# Substitutions in a minibinder against PatD

The target was the heterocyst frequency control protein PatD from Oscillatoriales.

Target sequence: MQTMLPRSHTEQYEDFLKSIRNLQKILSQPQPDLVSLKAGFQQSQWVYGQQITTLTSENLDVDVASRWQSVQTEILRAWRLLQTEIVFLQASRSSSTSVARLAAAQERLQKLIDYCELMLSS

Starting minibinder: SSSASNFTKEQLAEALKKLLEMMAGQETDSAEIEEILEDLSDKEFESIKEGLIKFLEAMAKSGKVDEKIIEEIKKEFKAQ

Folding the sequences together gives this model.
């Protein structure tokens, strides 16, 4: 992402990134605590809904707006896929299913982190 | 793609929409989910489909889940 994003945007991605890095810590445990996972995900969902989905291109230069929207679309997509994997993981009862769902959730979460870092970098 | 594949994507999207609304408390448009599923690789799509099937199997076996949720999802997935 270009360094052209205003502070009003970057502050939101910083807050979101902080919340999803906390979620990443929970998922990095060998057997993630499902209570902590649910609570951490609910916190990230609140930040996502209040601070990320509400962002617009209104105050962005035309070329910045186009690139921002492209990455924002990928963030929204990655969020929905992560949400799905979290639900699957919380329902998992077998060790083989849990490993597959955990790996998928970690992969989606890493994409979110990467996109947020892109938004915060030049 | 095969005609069954396209049918499955729409049904999968509706099932996921209902799952997310009931389990995560988030309202979502099934058209949004369809669009997301359309851009998945075949491998990613099959992984999500398998995940939903395993979810339904786990819920049916445990008897711990709201049967309305299972019934709604099974209806969307099995209506072919």
């Amino acid at each position: 992402m270009q360094t052209m994003l205003p502070r009003s945007h970057t502050e939101q991605y910083e807050d979101f990134l902080k919340s999803i890095r906390n979620l990443q810590k929970i998922l990095s445990q060998p057997q993630p605590d499902l209570v902590s996972l649910k609570a951490g995900f609910q916190q990230s969902q609140w930040v996502y809904g209040q601070q990320i989905t509400t962002l617009t291109s209104e105050n962005l230069d035309v070329d910045v707006a186009s690139r921002w929207q492209s990455v924002q679309t990928e963030i929204l997509r990655a969020w929905r896929l992560l949400q799905t994997e979290i639900v699957f993981l919380q329902a998992s009862r077998s060790s083989s299913t849990s490993v597959a769902r955990l790996a998928a959730a970690q992969e989606r979460l890493q994409k979110l982190i990467d996109y947020c870092e892109l938004m915060l970098s030049s | 793609s095969s005609s069954a594949s396209n049918f499955t994507k729409e049904q999968l999207a509706e099932a996921l929409k209902k799952l997310l609304e009931m389990m995560a408390g988030q309202e979502t448009d099934s058209a949004e989910i369809e669009e997301i599923l359309e851009d998945l690789s075949d491998k990613e799509f099959e992984s999500i489909k398998e995940g939903l099937i395993k979810f339904l199997e786990a819920m049916a076996k445990s008897g711990k889940v709201d049967e309305k949720i299972i019934e709604e999802i099974k209806k969307e997935f099995k209506a072919q």

All structures and binding changes described here were computed predictions, with nothing measured at the bench.

## M22A + A24L

The first variant, M22A + A24L, was predicted to strengthen binding and became the current lead. In helix 1, Ala24 had only grazed the target's Gln45 and Gln83, whereas the longer leucine packed against target Phe41, Gln83 and Val87. Position 22 made no steady contact either way. The added nonpolar packing probably outweighed a lost hydrogen bond between binder Gln26 and target Arg80, although neither substitution was tried alone.

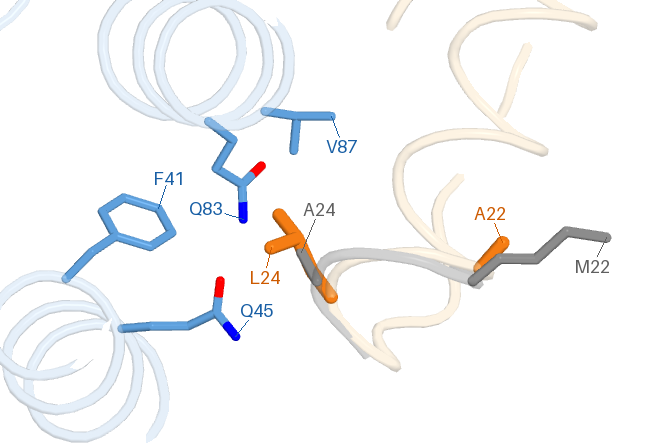
A24L + M22A, with old side chains in gray, new ones in orange, and target Phe41, Gln45, Gln83 and Val87 in blue. Dashes in these pictures mark polar contacts in a single prediction; the discussion ignores those that don't recur across predictions.

## E44K + A58R

Making E44K + A58R in helix 3 weakened predicted binding sharply. Glu44 had formed a salt bridge with target Arg108. Lysine paired with target Glu107 instead, but brought its positive charge close to the target's Arg108 and Lys111, a likely source of repulsion. Arg58, like the alanine before it, only skimmed the surface around target Ala91 and Arg93. The variant was dropped.

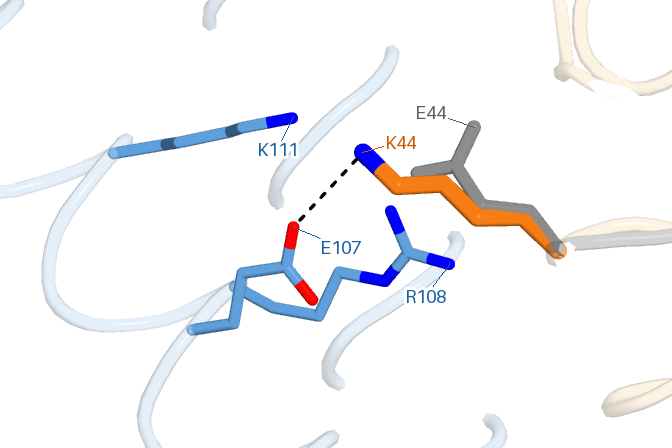
E44K beside target Glu107, Arg108 and Lys111.

## E44D + S47G

With E44D + S47G, binding was predicted to weaken, so the lead stood. Asp44 kept the negative charge but lost the salt bridge to target Arg108, perhaps because its side chain was shorter. Ser47 had made side-chain and backbone hydrogen bonds to target Arg101, while glycine bonded to the backbone of target Arg93 instead. Binder Thr28 also stopped packing against target Arg80.

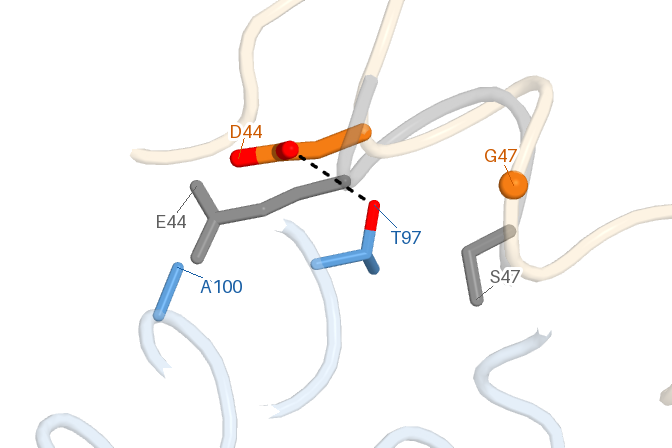
E44D + S47G near target Thr97 and Ala100, with the old binder overlaid on the new pose.

## L16T + G51Y

L16T + G51Y was predicted to weaken binding greatly and was set aside. Leu16 in helix 1 and Gly51 in helix 3 had made only glancing contacts. Their replacements packed against target Phe88 and Ala91, respectively, but the binder shifted. Although its Ile36 gained contacts, its Leu20 left target Gln83 and its Leu24 left target Phe41 and Val87. Making room for tyrosine may have pulled helix 1 out of place.

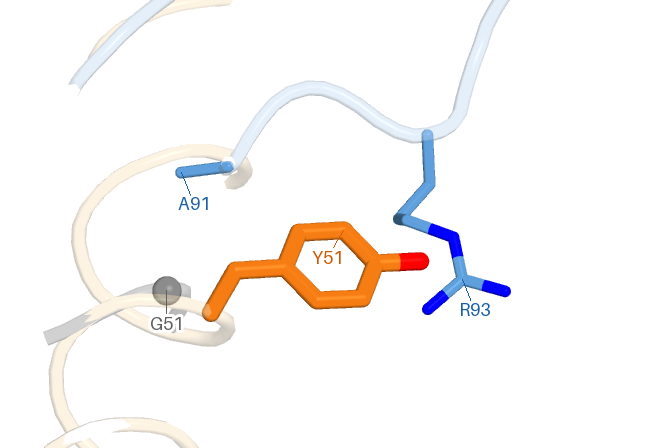
G51Y near target Ala91 and Arg93, with the old binder overlaid on the new pose.

## G51W + L52I

A large loss of predicted binding followed G51W + L52I, leaving the lead unchanged. In the lead, Gly51 lay at the fringe of target Phe88 and Arg101, and Leu52 rested against that phenylalanine. The variant could not be placed reliably on the target, so its contacts were unknown. Crowding was a plausible cause, since tryptophan needs far more room than glycine.

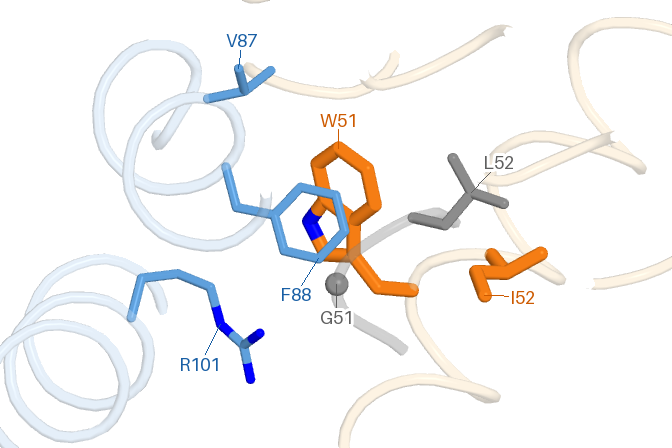
G51W + L52I superimposed on the earlier pose, with target Val87, Phe88 and Arg101.

## L20Q + T28A

The L20Q + T28A variant weakened binding in the prediction and was not kept. Leu20 in helix 1 had packed against target Gln83, whereas glutamine formed a hydrogen bond to target Thr84. In the following loop, trimming Thr28 to alanine left little of its contact with target Arg80. The new hydrogen bond apparently did not repay the lost packing.

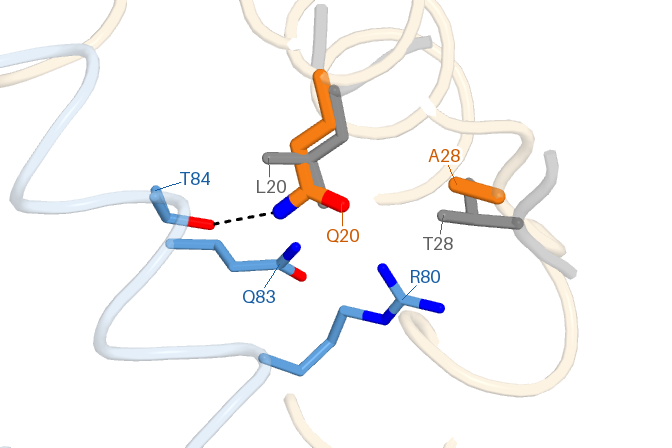
L20Q + T28A with target Arg80, Gln83 and Thr84.

## T28I + I36V

Predicted binding fell with T28I + I36V, and the lead was retained. Ile28 lay against target Arg80, as threonine had. In helix 2, Ile36 had covered target Arg77, Arg80 and Leu81, but the smaller valine met target Thr84 and Phe88, with the binder in a different pose. Isoleucine's extra carbon may have helped seat this helix, though either substitution could have caused the move.

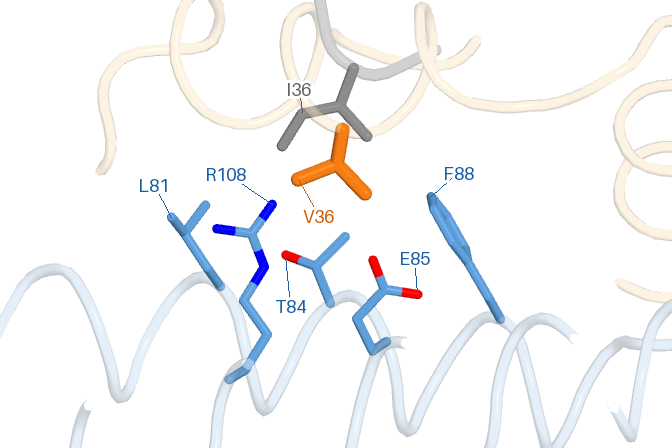
I36V near target Leu81, Thr84 and Phe88, with the old binder overlaid on the new pose.

## L19Y + S47L

Together, L19Y + S47L were predicted to weaken binding severely, and both were discarded. Leu19 in helix 1 had packed against target Val87 and Phe88, while Ser47 had hydrogen-bonded to target Arg101. No dependable pose emerged to show the new contacts. Leucine cannot make serine's side-chain hydrogen bond, however, and tyrosine may have been too bulky for position 19.

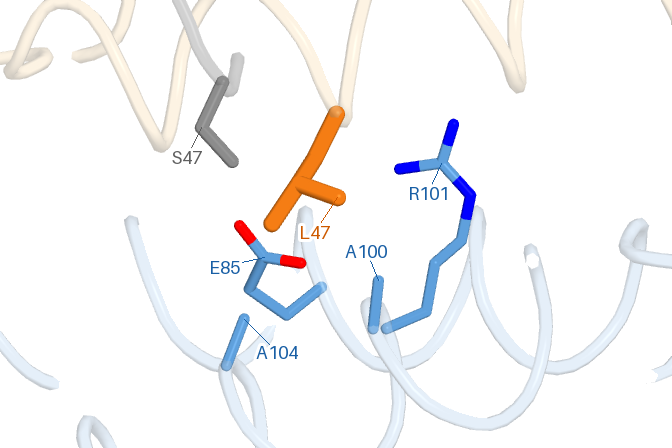
S47L among target Glu85, Ala100, Arg101 and Ala104.

## I48L + L52I

Exchanging isomers in helix 3 through I48L + L52I weakened predicted binding, so the lead stayed. The contacts did not explain this. Leu48 packed against target Phe88, which Ile48 had only brushed, Ile52 kept leucine's contact with that ring, and binder Asp39 gained packing against target Arg77.

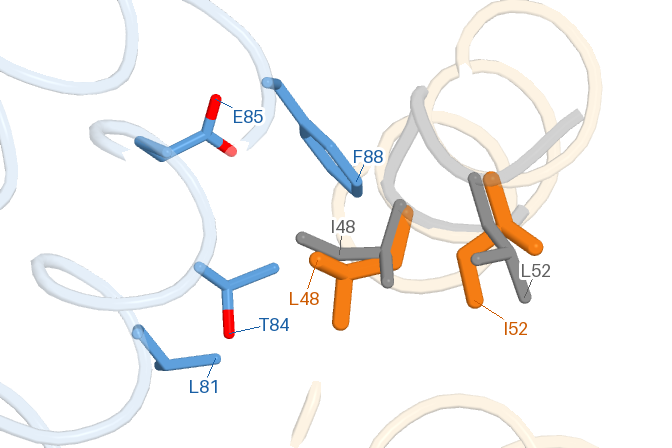
I48L + L52I with target Leu81, Thr84, Glu85 and Phe88.

## F55Y + A58L

F55Y + A58L was expected to weaken binding and was not carried forward. Phe55 in helix 3 had spread across target Val87, Phe88 and Ala91, but tyrosine scarcely reached the alanine. Leu58 packed against target Ala91 more fully than Ala58 had, while binder Leu52 lost target Phe88. One reading was that tyrosine's hydroxyl suited this nonpolar patch poorly, although the larger Leu58 could also have displaced the ring.

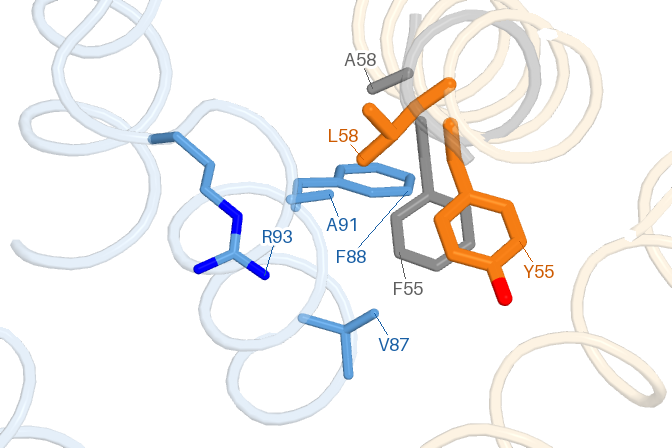
F55Y + A58L beside target Val87, Phe88, Ala91 and Arg93.

## E44W + S62T

Computed binding was much weaker with E44W + S62T, and the lead remained in place. Trp44 packed against target Ala104 but could not replace glutamate's salt bridge to target Arg108. Position 62, further along helix 3, had no lasting contact before or after. Elsewhere, binder Leu40 gained target Leu81 and binder Thr28 lost target Arg80. The result again suggested that the charge pair mattered.

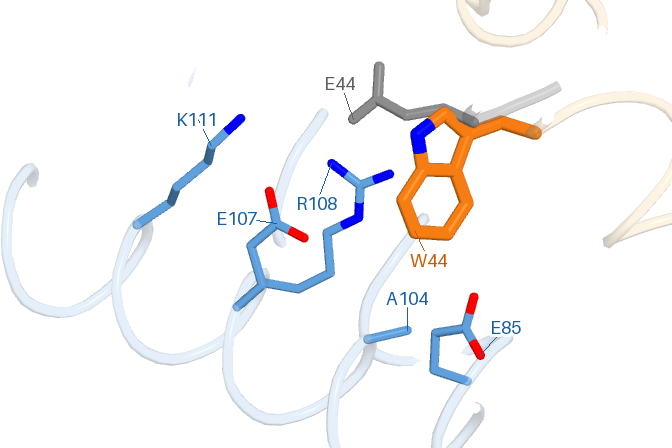
E44W with target Ala104, Glu107, Arg108 and Lys111.

## Q26E + V65M

Q26E + V65M was predicted to strengthen binding, and the pair joined M22A + A24L in the current lead. In the loop after helix 1, Glu26 preserved glutamine's hydrogen bond to target Gln83 and added a salt bridge to target Arg80. Position 65, in another loop, had no steady contact with either side chain. Binder Ile48 and Ala58 also settled against target Phe88 and Ala91, respectively. Adding a complementary charge without changing shape seemed the likeliest benefit, but Met65 could have contributed indirectly.

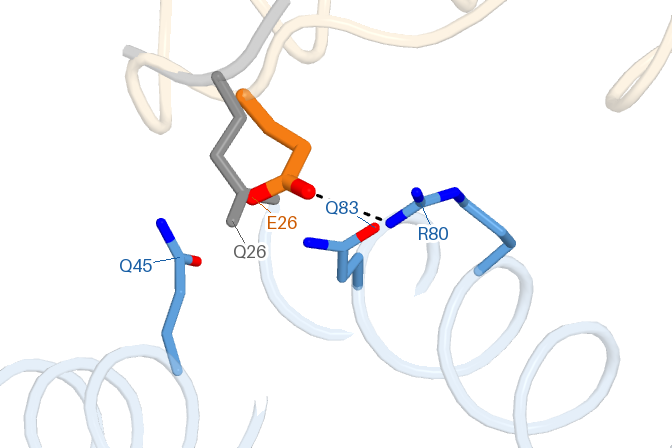
Q26E with target Gln45, Arg80 and Gln83.

## L20F + K74V

Against the new lead, L20F + K74V weakened predicted binding and was dropped. Phe20 retained leucine's packing against target Gln83 and extended to target Thr84, while position 74 in helix 4 stayed out of steady contact. Binder Ala58 came away from target Ala91. The larger ring may have disturbed the fit elsewhere, but the contacts gave no clear cause.

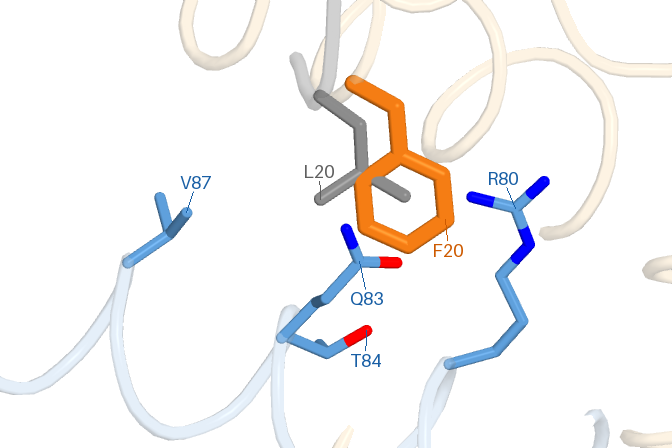
L20F beside target Arg80, Gln83, Thr84 and Val87.

## L20F + I48L

For L20F + I48L, the prediction was weaker binding, so the lead held. Phe20 exchanged leucine's contact with target Gln83 for target Thr84, and binder Leu24 lost a backbone hydrogen bond to target Gln45. Leu48 only grazed target Phe88, against which Ile48 had packed in this lead. Each substitution had now lost in two pairings, which cast doubt on both without isolating either.

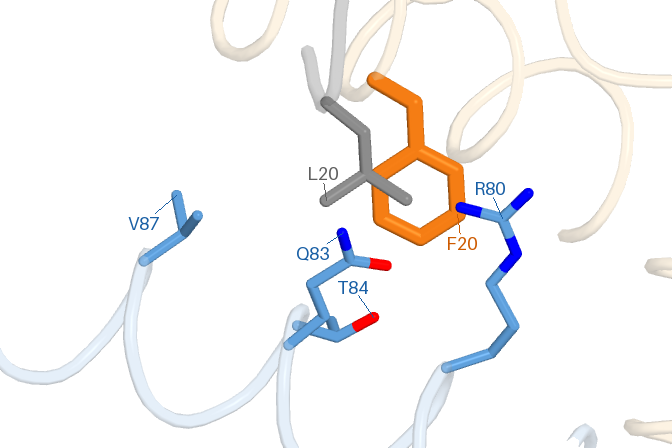
L20F with target Arg80, Gln83, Thr84 and Val87.

## L16Y + G51W

Modelled binding weakened drastically with L16Y + G51W, and the variant was set aside. Leu16 had lightly touched target Thr84 and Phe88, as Gly51 had target Phe88 and Arg101. The new pose was too uncertain to interpret. Every variant with an aromatic residue at position 51 had suffered a large predicted loss, consistent with limited space there.

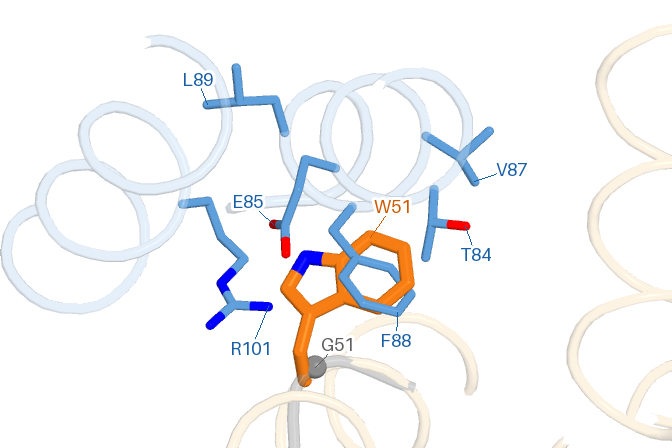
G51W superimposed on the earlier pose, near target Val87, Phe88, Leu89 and Arg101.

## L19Y + K64F

L19Y + K64F was predicted to weaken binding greatly and did not replace the lead. Leu19's packing against target Val87 and Phe88 gave way to a hydrogen bond between Tyr19 and target Gln83, and the binder adopted another pose. Replacing the loop residue Lys64 removed a positive charge near target Arg93, but phenylalanine found no steady partner. Any relief from repulsion was apparently outweighed by the lost hydrophobic packing.

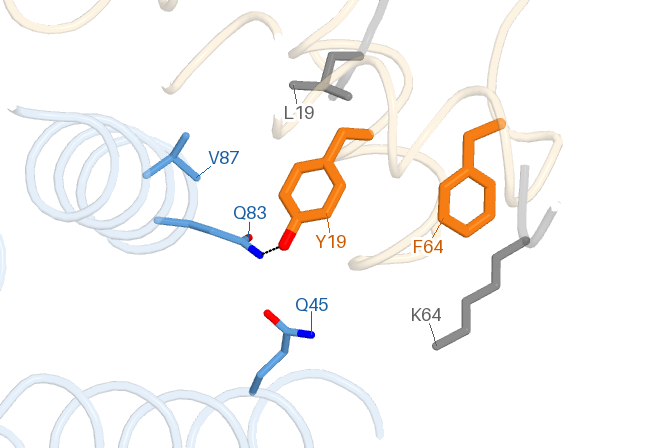
L19Y + K64F with target Gln45, Gln83 and Val87, and the old binder overlaid on the new pose.

## The final design

The best design carried M22A + A24L + Q26E + V65M and was predicted to bind far more strongly than the starting minibinder, with a confidently modelled interface.

Final sequence: SSSASNFTKEQLAEALKKLLEAMLGEETDSAEIEEILEDLSDKEFESIKEGLIKFLEAMAKSGKMDEKIIEEIKKEFKAQ

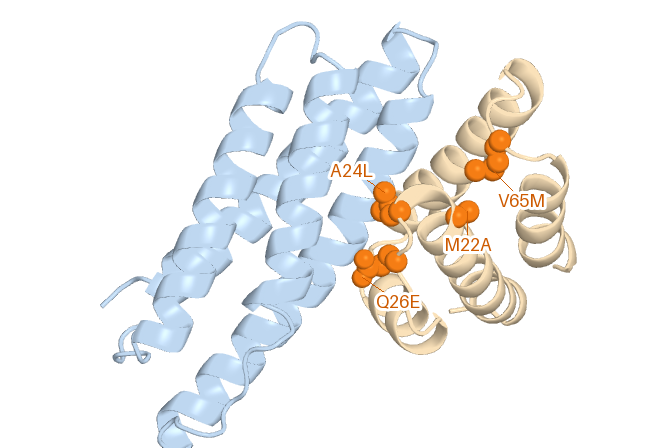
The final complex, with the target in pale blue, the binder in pale orange and the substituted side chains as orange spheres.

## What PatD wanted from a binder

The predictions favored closely fitted nonpolar side chains over the target's Val87, Phe88 and Ala91, supplied by binder Leu19, Met23, Ile48, Leu52, Phe55, Ala58 and Met59. Leucines at binder positions 20 and 24 extended this surface to target Gln83, with the latter also reaching target Phe41. Binder Ile36 and Leu40 covered target Leu81.

Around that core, they favored acidic or polar partners for the target's arginines. Binder Glu26 and Glu32 paired with target Arg80, against which binder Thr28 also packed. Binder Asp39 paired with target Arg77, binder Glu44 with target Arg108, and binder Ser47 hydrogen-bonded to target Arg101.

They disfavored variants with aromatic residues at binder positions 19, 20 or 51, tyrosine at 55, or any tested replacement of Glu44 or Ser47. Even variants with conservative swaps at 36, 48 and 52 fared worse. Because substitutions came in pairs, these preferences remained inferences, but both predicted gains came from adding contacts while keeping the hydrophobic core and existing salt bridges intact.